# Side-chain replacements in a minibinder against dTTP/UTP pyrophosphatase

Our target was a bacterial dTTP/UTP pyrophosphatase.

Target sequence: MSRRLVLASASPRRRQLLGWLGVDFEVDPAAVDETQRPGEAPTDFVCRMATEKAKAVATRHPGAVVLAADTEVVLNGEALGKPGTRDRAAEMLSRLSGRTHQVLSAVAVGDGAALQTRLVRSEVRFSRLTPAAIAWYVETGEPLDKAGAYALQGRGAALVARVEGSPTGIIGLPLEETAALLAAAGVEVPWCR

Starting minibinder sequence: HLTEEEIAQKQFYLRVGKKAFKGDSDETIEDYENGEITKEELISEIKTAYKEMKDYIADKFSQ

Predicted complex (target, then binder):
């Protein structure tokens, strides 16, 4: 008998990705402070965010398995965050242009006191971006609420020359690792048997 | 006569051009400092990035 699953995210991309696993789930977004602490390494930050989101939602769903995630784009050791404005998006894109950056995705799965967290690292290389490409992409509005000012599941895919690692982790939910954690937590995943 | 919105849009394109040039030149300088390109390649790549910025700005400010 499969345990009840709650996705602790408002992200449409994470909802879509989780749906690809063929599992049933509810959505109950987390509301936590997502501020990086002074001196906090991006790897610690992303894991802490996934863990805190899962814990916050688990208190509302006793007996359920909670799934939370967090994704950060890291260039030269700096987590870039979401730009929020067109100018910051253009700045982030110009910094990523022609370079390789890391995408860190953390997934936390559990039921309150028994939480497991996995960190998945990927690398993304951008093509060199002309000013016209940057302006075009910023004008779509897509980058404004995305870590690193781009979405691989979207128009931002056109900026990407190469990916190494988890494509679904880059989008926002590493499915191979998520499936394994869900199965270990008692959620029935069809292809995990 | 340009509206406030049109002026703001042209200013945005100018900032995009400058940011793109800064990004390109910073990367090119790092490549040179890491020994990945020669001095001749450094100079050539910076000239190319500058021309691209200039051409982009000129295009966005043409009448």
């Amino acid at each position: 008998m499969s345990r009840r699953l709650v996705l602790a995210s408002a992200s449409p991309r994470r909802r879509q990705l989780l749906g690809w696993l063929g599992v049933d789930f509810e959505v109950d977004p987390a509301a936590v402070d997502e501020t990086q602490r002074p001196g906090e390494a991006p790897t610690d930050f992303v894991c802490r965010m996934a863990t805190e989101k899962a814990k916050a939602v688990a208190t509302r769903h006793p007996g359920a398995v909670v799934l939370a995630a967090d994704t950060e784009v890291v260039l030269n050791g700096e987590a870039l965050g979401k730009p929020g404005t067109r100018d910051r998006a253009a700045e982030m894109l110009s910094r990523l242009s022609g370079r390789t950056h890391q995408v860190l995705s953390a997934v936390a799965v559990g039921d309150g006191a028994a939480l497991q967290t996995r960190l998945v690292r990927s690398e993304v290389r951008f093509s060199r971006l002309t000013p016209a490409a940057i302006a075009w992409y910023v004008e779509t509005g897509e980058p404004l609420d995305k870590a690193g000012a781009y979405a691989l599941q979207g128009r931002g895919a056109a900026l990407v020359a190469r990916v190494e690692g988890s494509p679904t982790g880059i989008i926002g939910l590493p499915l191979e690792e998520t499936a394994a954690l869900l199965a270990a937590a008692g959620v029935e995943v069809p292809w995990c048997r | 006569h340009l509206t406030e919105e049109e002026i703001a849009q042209k200013q945005f394109y100018l900032r995009v051009g400058k940011k793109a040039f800064k990004g390109d030149s910073d990367e090119t300088i790092e490549d040179y400092e890491n020994g990945e390109i020669t001095k001749e390649e450094l100079i050539s790549e910076i000239k190319t990035a500058y021309k691209e910025m200039k051409d982009y700005i000129a295009d966005k400010f043409s009448q």

Every structure and every effect on binding described here was predicted by computer, and none was measured.

## The face of helix 1

The first replacement, Q9Y, rendered the binder far less potent in its predicted binding than the starting design. Binder Q9, early in helix 1, had made a hydrogen bond to target E139. With tyrosine there, the binder could not be placed reliably on the target, so we had no new contacts to read. Perhaps the stiff ring could not reproduce the geometry of the flexible amide. The starting design remained the running best.

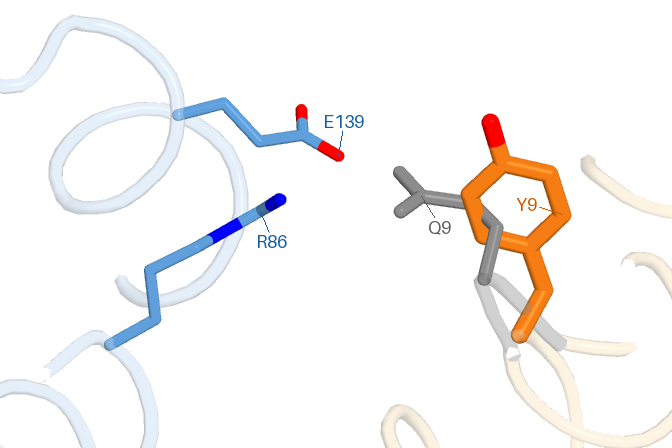
Q9Y laid onto the earlier design's pose near target R86 and E139, with the old side chain gray, the new one orange and target residues blue. In every panel, a dashed line is a polar contact in that particular model; a bond that most other predictions lack is treated as absent in the text.

For V16A, the model expected binding to fall steeply. Two turns further along the helix, binder V16 had nestled against target P131, I134 and A135, a small nonpolar patch. The alanine variant had no dependable bound arrangement. Removing two methyl groups may look like a modest change, but here it probably left that patch poorly covered. Valine stayed.

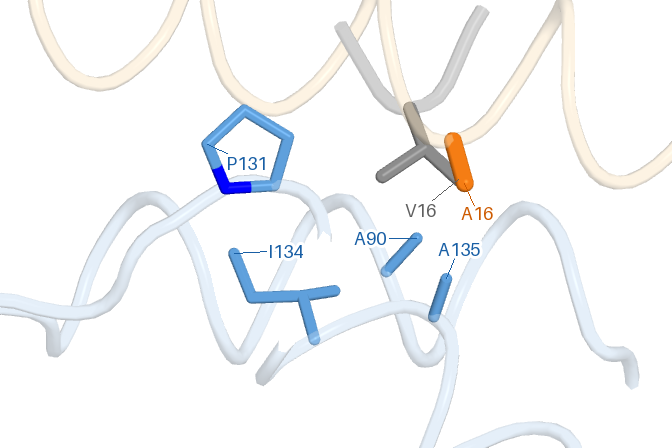
V16A with target A90, P131, I134 and A135.

## Polar side chains along both helices

Within the binder, the combined change D24H, E27W, E30S and Y56R greatly decreased predicted affinity. On helix 1, D24 and E30 had formed salt bridges with target R128 and R99, respectively, while E27 lay against target G98 and R99. On helix 2, Y56 had covered target P131 and A132. No trustworthy complex emerged. Stripping away acids and adding an arginine could suit this arginine-bearing surface badly, but we could not assign the loss to any one replacement. All four were dropped.

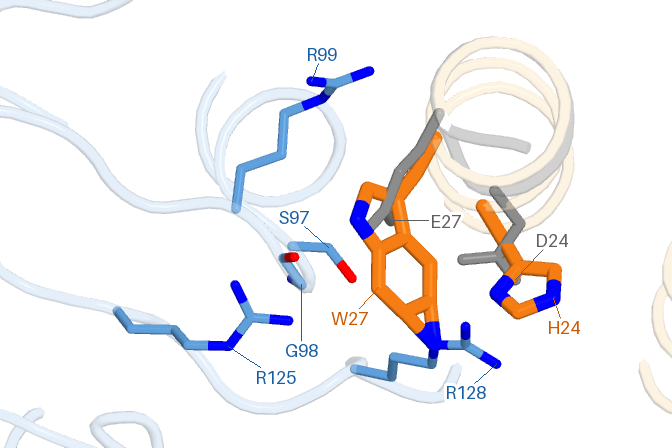
E27W and D24H with target S97, G98, R99, R125 and R128.

The K19E variant showed essentially unchanged binding in the prediction. Binder K19 had rested against target A90 and E91, with a backbone hydrogen bond to target S94. Glutamate kept the E91 contact and that bond but let go of A90. Meanwhile, binder F12 reached target A135 and E139, and binder A20 gained a backbone hydrogen bond to S94. Either the positive charge mattered little or these adjustments made up for its reversal. The running best kept its lysine.

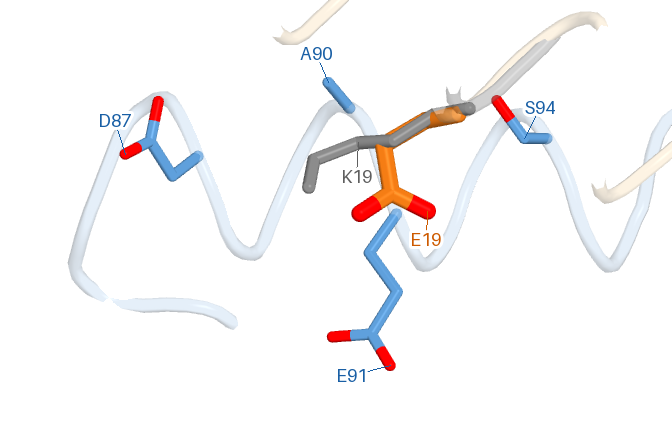
K19E with target D87, A90, E91 and S94.

The computed binding call for E52Y was a large loss. From helix 2, binder E52 had paired its charge with target R128 and leaned against target T130 and P131. The tyrosine variant could not be positioned with confidence and was set aside. The missing charge, the bulk of the ring, or both may have been responsible.

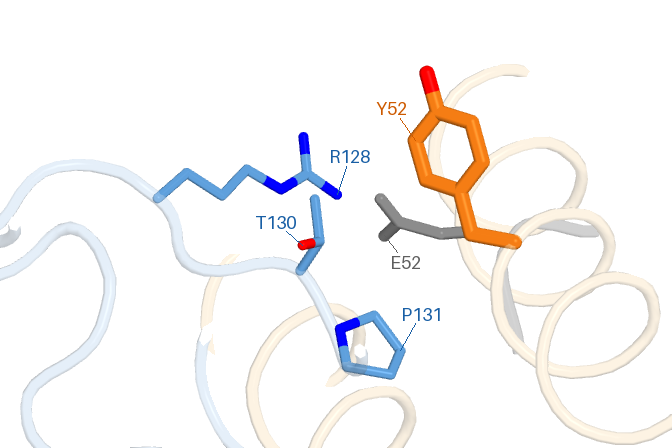
E52Y with target R128, T130 and P131.

Next we looked at D24N, and the prediction was enhanced binding. Binder D24 had formed a salt bridge with target R128. Asparagine still lay against that arginine, and it also hydrogen-bonded to target S97 and the backbone of target L129. Notice that the two side chains are almost the same size, but an amide can donate hydrogen bonds as well as accept them. That probably suited these target loops better than a charge did. This variant became the running best.

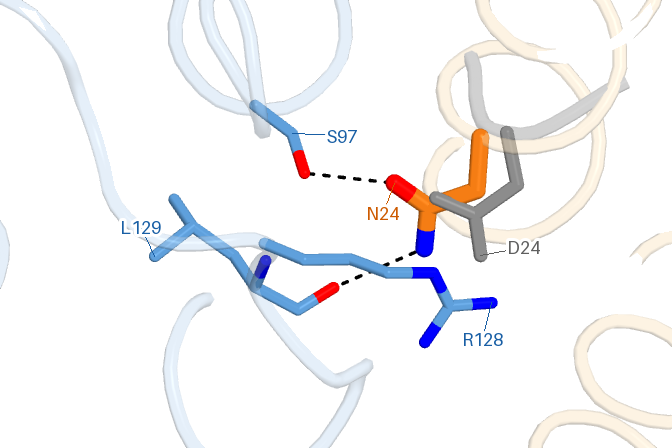
D24N with target S97, R128 and L129.

## The early turns of helix 1

F12E rendered the binder much less potent in the model. The ring of binder F12 had lain against target R86 and V138, and with glutamate no convincing bound structure was found. You might expect an acid to do well beside an arginine. But it offers little surface to a valine, and target E139 was nearby, so lost packing and charge repulsion were both plausible causes. Phenylalanine stayed.

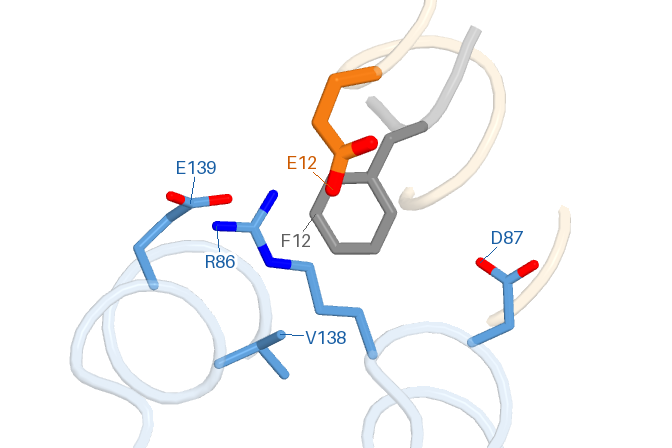
F12E with target R86, D87, V138 and E139.

For Q9Y, now tried on the design carrying N24, the model expected binding to fall. In this running best, binder Q9 hydrogen-bonded to both R86 and E139 of the target. This time we had a complex to inspect, and the tyrosine made no lasting contact with the target. That supported the idea that glutamine reached polar partners which the ring could not, and Q9 was retained.

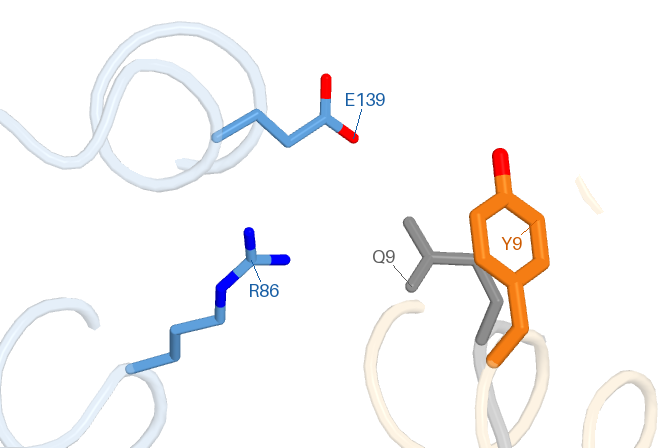
Q9Y with target R86 and E139.

## The target's loops and the surface around P131

Making G23Y, E27G, A49Y and Y56F together sharply decreased the binder's predicted affinity. Binder G23 had only grazed target S94 and R99, as had binder A49 with target R128. Binder E27 had sat against target G98 and R99, and binder Y56 against target P131 and A132. The variant's placement was too uncertain to interpret. Tyrosines in place of tiny residues might have crowded the interface, and a new glycine might have loosened helix 1, but these effects were not separated. The set was discarded.

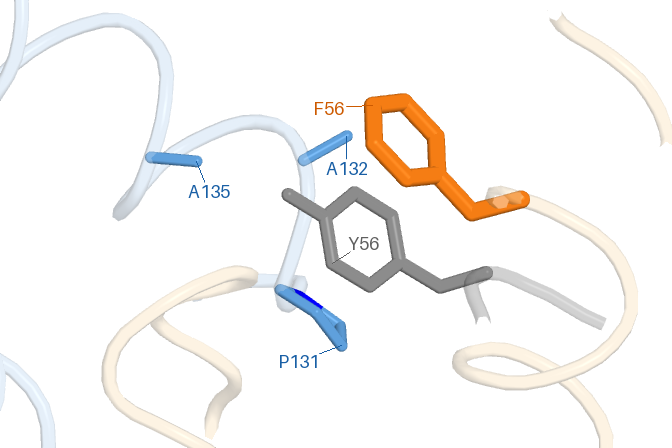
Y56F laid onto the earlier design's pose, with target P131, A132 and A135.

The N24V variant showed reduced binding in the model. Valine still touched target R128, but its side chain could not make the hydrogen bonds to target S97 and L129. The salt bridges to R128 also shifted, with binder E27 and E45 taking over from binder E52, which gained contact with target T130. Those rearrangements apparently did not repay the loss of the amide, and N24 stayed.

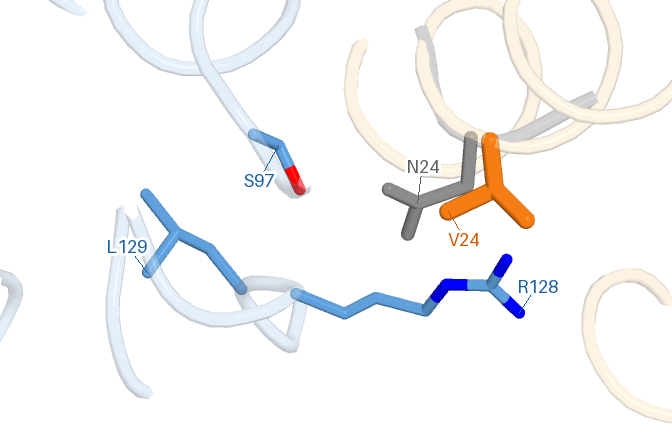
N24V with target S97, R128 and L129.

For N24I, the predicted binding call was a heavy loss. The same hydrogen bonds disappeared, and isoleucine merely brushed target S94, S97, R128 and L129. Target R99 exchanged its salt bridge with binder E30 for pairings with binder E27 and D31, while binder E45 paired with target R128. The larger nonpolar residue thus made poorer contact than valine had, suggesting a site suited to something compact and polar. The running best was unchanged.

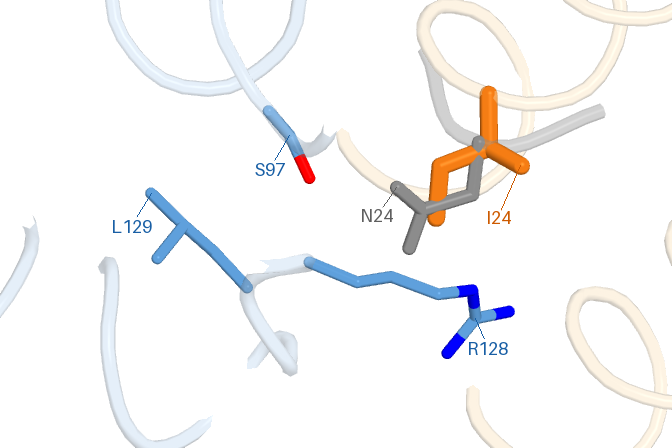
N24I with target S97, R128 and L129.

We then looked at Y56F on its own, and it was predicted to enhance binding. Binder Y56 had covered target P131 and A132. Phenylalanine kept both and extended to target A135, while binder E52 gained contact with P131. Without the hydroxyl, the ring could probably settle more closely on this nonpolar surface. Remember that the same replacement had been part of a set that fared very badly, so a group's result can conceal a useful member. F56 joined N24 in the running best.

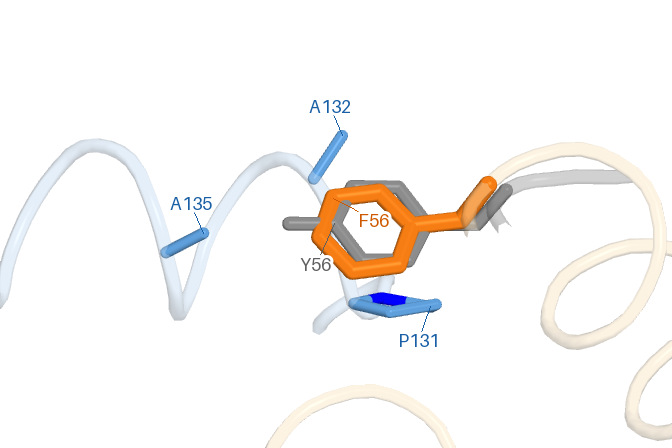
Y56F with target P131, A132 and A135.

## The middle and far end of helix 1

Together, R15W, E27H, E30P and E45I rendered the binder far less potent by prediction. Binder R15 and E30 had made salt bridges to target D87 and R99, respectively. Binder E27 had rested on R99, and binder E45 had been at the fringe of target R128. No reliable complex was obtained. Lost charge pairs and a helix-disrupting proline were reasonable suspects, though none of the replacements was tested alone. None was carried forward.

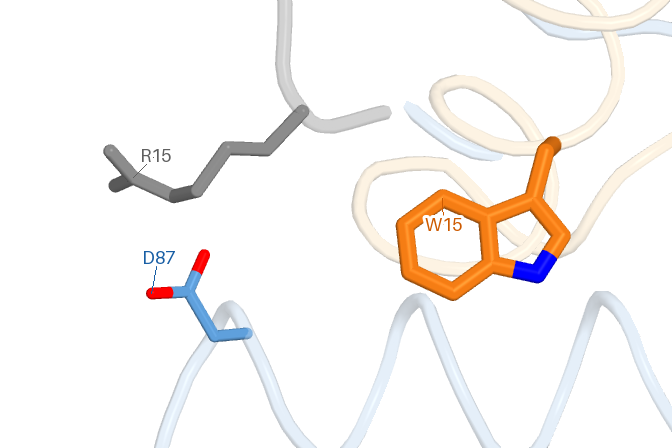
R15W laid onto the earlier design's pose, with target D87.

For T28S, the model expected binding to hold. Neither threonine nor serine at binder position 28 made a persistent contact with the target. The replacement removed a methyl group and kept the hydroxyl, which apparently made little difference to the interface. The running best kept T28.

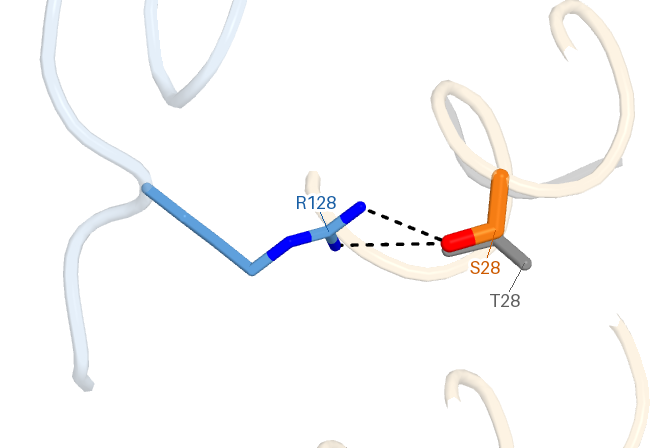
T28S with target R128.

Within the binder, the K19F change greatly decreased computed affinity. Binder K19 had stretched along target A90 and E91, whereas the phenylalanine variant gave no credible bound arrangement. Since glutamate had been tolerated earlier, loss of the positive charge seemed an insufficient explanation. A wholly nonpolar ring may have been a poor neighbor for target D87 and E91. The variant was dropped.

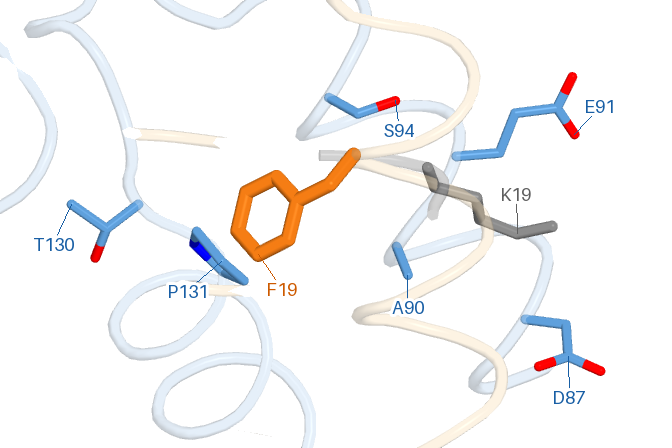
K19F laid onto the earlier design's pose, with target D87, A90, E91, S94, T130 and P131.

The E27A variant showed improved predicted binding. Alanine touched target R99, just as binder E27 had, and further up the helix binder F12 gained contact with target D87. The contacts did not clearly explain the gain. The glutamate had made no salt bridge in the running best, so one possibility was that a small, helix-favoring residue did the same job at less cost. A27 was carried forward.

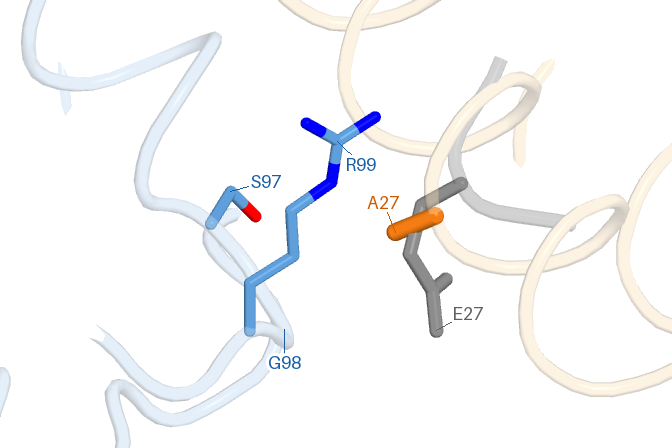
E27A with target S97, G98 and R99.

The computed binding call for K19Y, T28S, E45Q and F61M together was a gain. Binder Y19 kept the lysine's contacts with target A90 and E91, lay against and hydrogen-bonded to target D87, and made a backbone hydrogen bond to target S94. Around target R128, binder S28 now formed a hydrogen bond, binder N24 traded packing for a backbone hydrogen bond, and binder Q45 kept only a glancing contact where E45 had by then formed a salt bridge. Binder position 61 had no stable target contact before or after. Binder F12 and A27 lost touch with target D87 and R99, respectively.

It was tempting to credit the tyrosine hydroxyl, given how phenylalanine had fared, but no variant isolated K19Y. All four replacements entered the running best as a group.

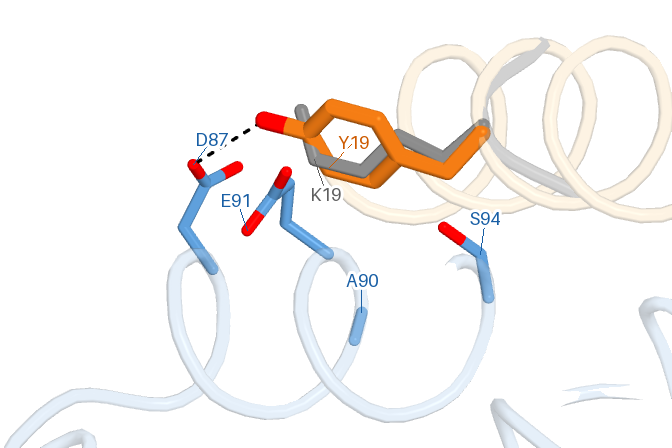
K19Y with target D87, A90, E91 and S94.

We looked at G17Q, and the predicted call was reduced binding. Binder G17 had only skimmed target P131, and glutamine did no more, although binder E52 gained contact with target T130. These contacts left the loss unexplained. The longer side chain may have been awkward to accommodate within the binder itself. Glycine stayed.

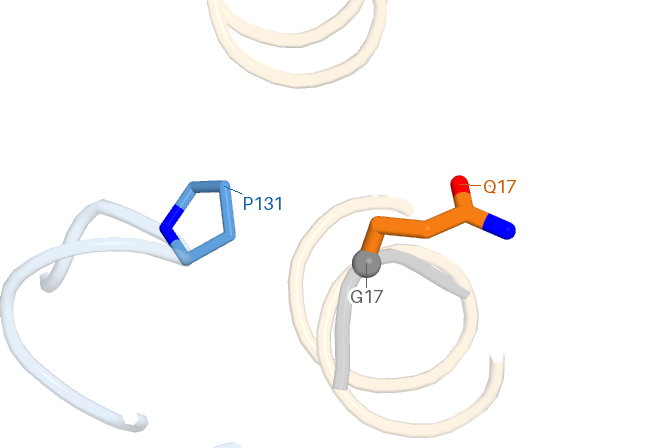
G17Q with target P131.

## The interface as a whole

The best design overall carried K19Y, D24N, E27A, T28S, E45Q, Y56F and F61M. It was predicted to bind far better than the starting design, and its interface was modelled with confidence.

Final sequence: HLTEEEIAQKQFYLRVGKYAFKGNSDASIEDYENGEITKEELISQIKTAYKEMKDFIADKMSQ

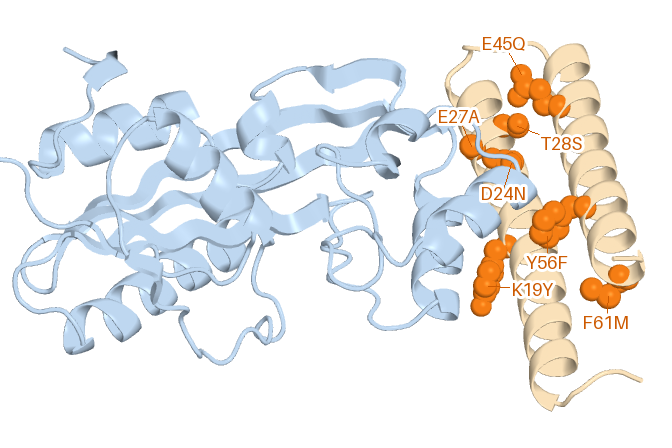
The whole final complex, with the target pale blue, the binder pale orange and the side chains that differ from the start as orange spheres.

So what did this target want from a binder? The predictions favored nonpolar cover for the target helix running from P131 to V138, supplied by binder F12, Y13, V16, A20 and F56. They preferred a ring to an acid at binder position 12, valine to alanine at 16, and phenylalanine to tyrosine at 56.

Around that patch, they favored well-placed polar groups: glutamine at binder position 9 for target R86 and E139, and asparagine at 24 for target S97, R128 and L129. Position 19 accepted side chains with a polar tip, including the tyrosine that reached target D87, and alanine was enough at 27. Binder R15 and E30 supplied salt bridges to target D87 and R99, though neither was tested alone. Glutamate was preferred to tyrosine at binder position 52, even though its only remaining partner in the best design was target P131.

The changes to avoid, by these predictions, were shrinking binder V16, making F12 acidic, enlarging G17 to glutamine, putting tyrosine at 9 or 52, and placing purely nonpolar side chains at 19 or 24.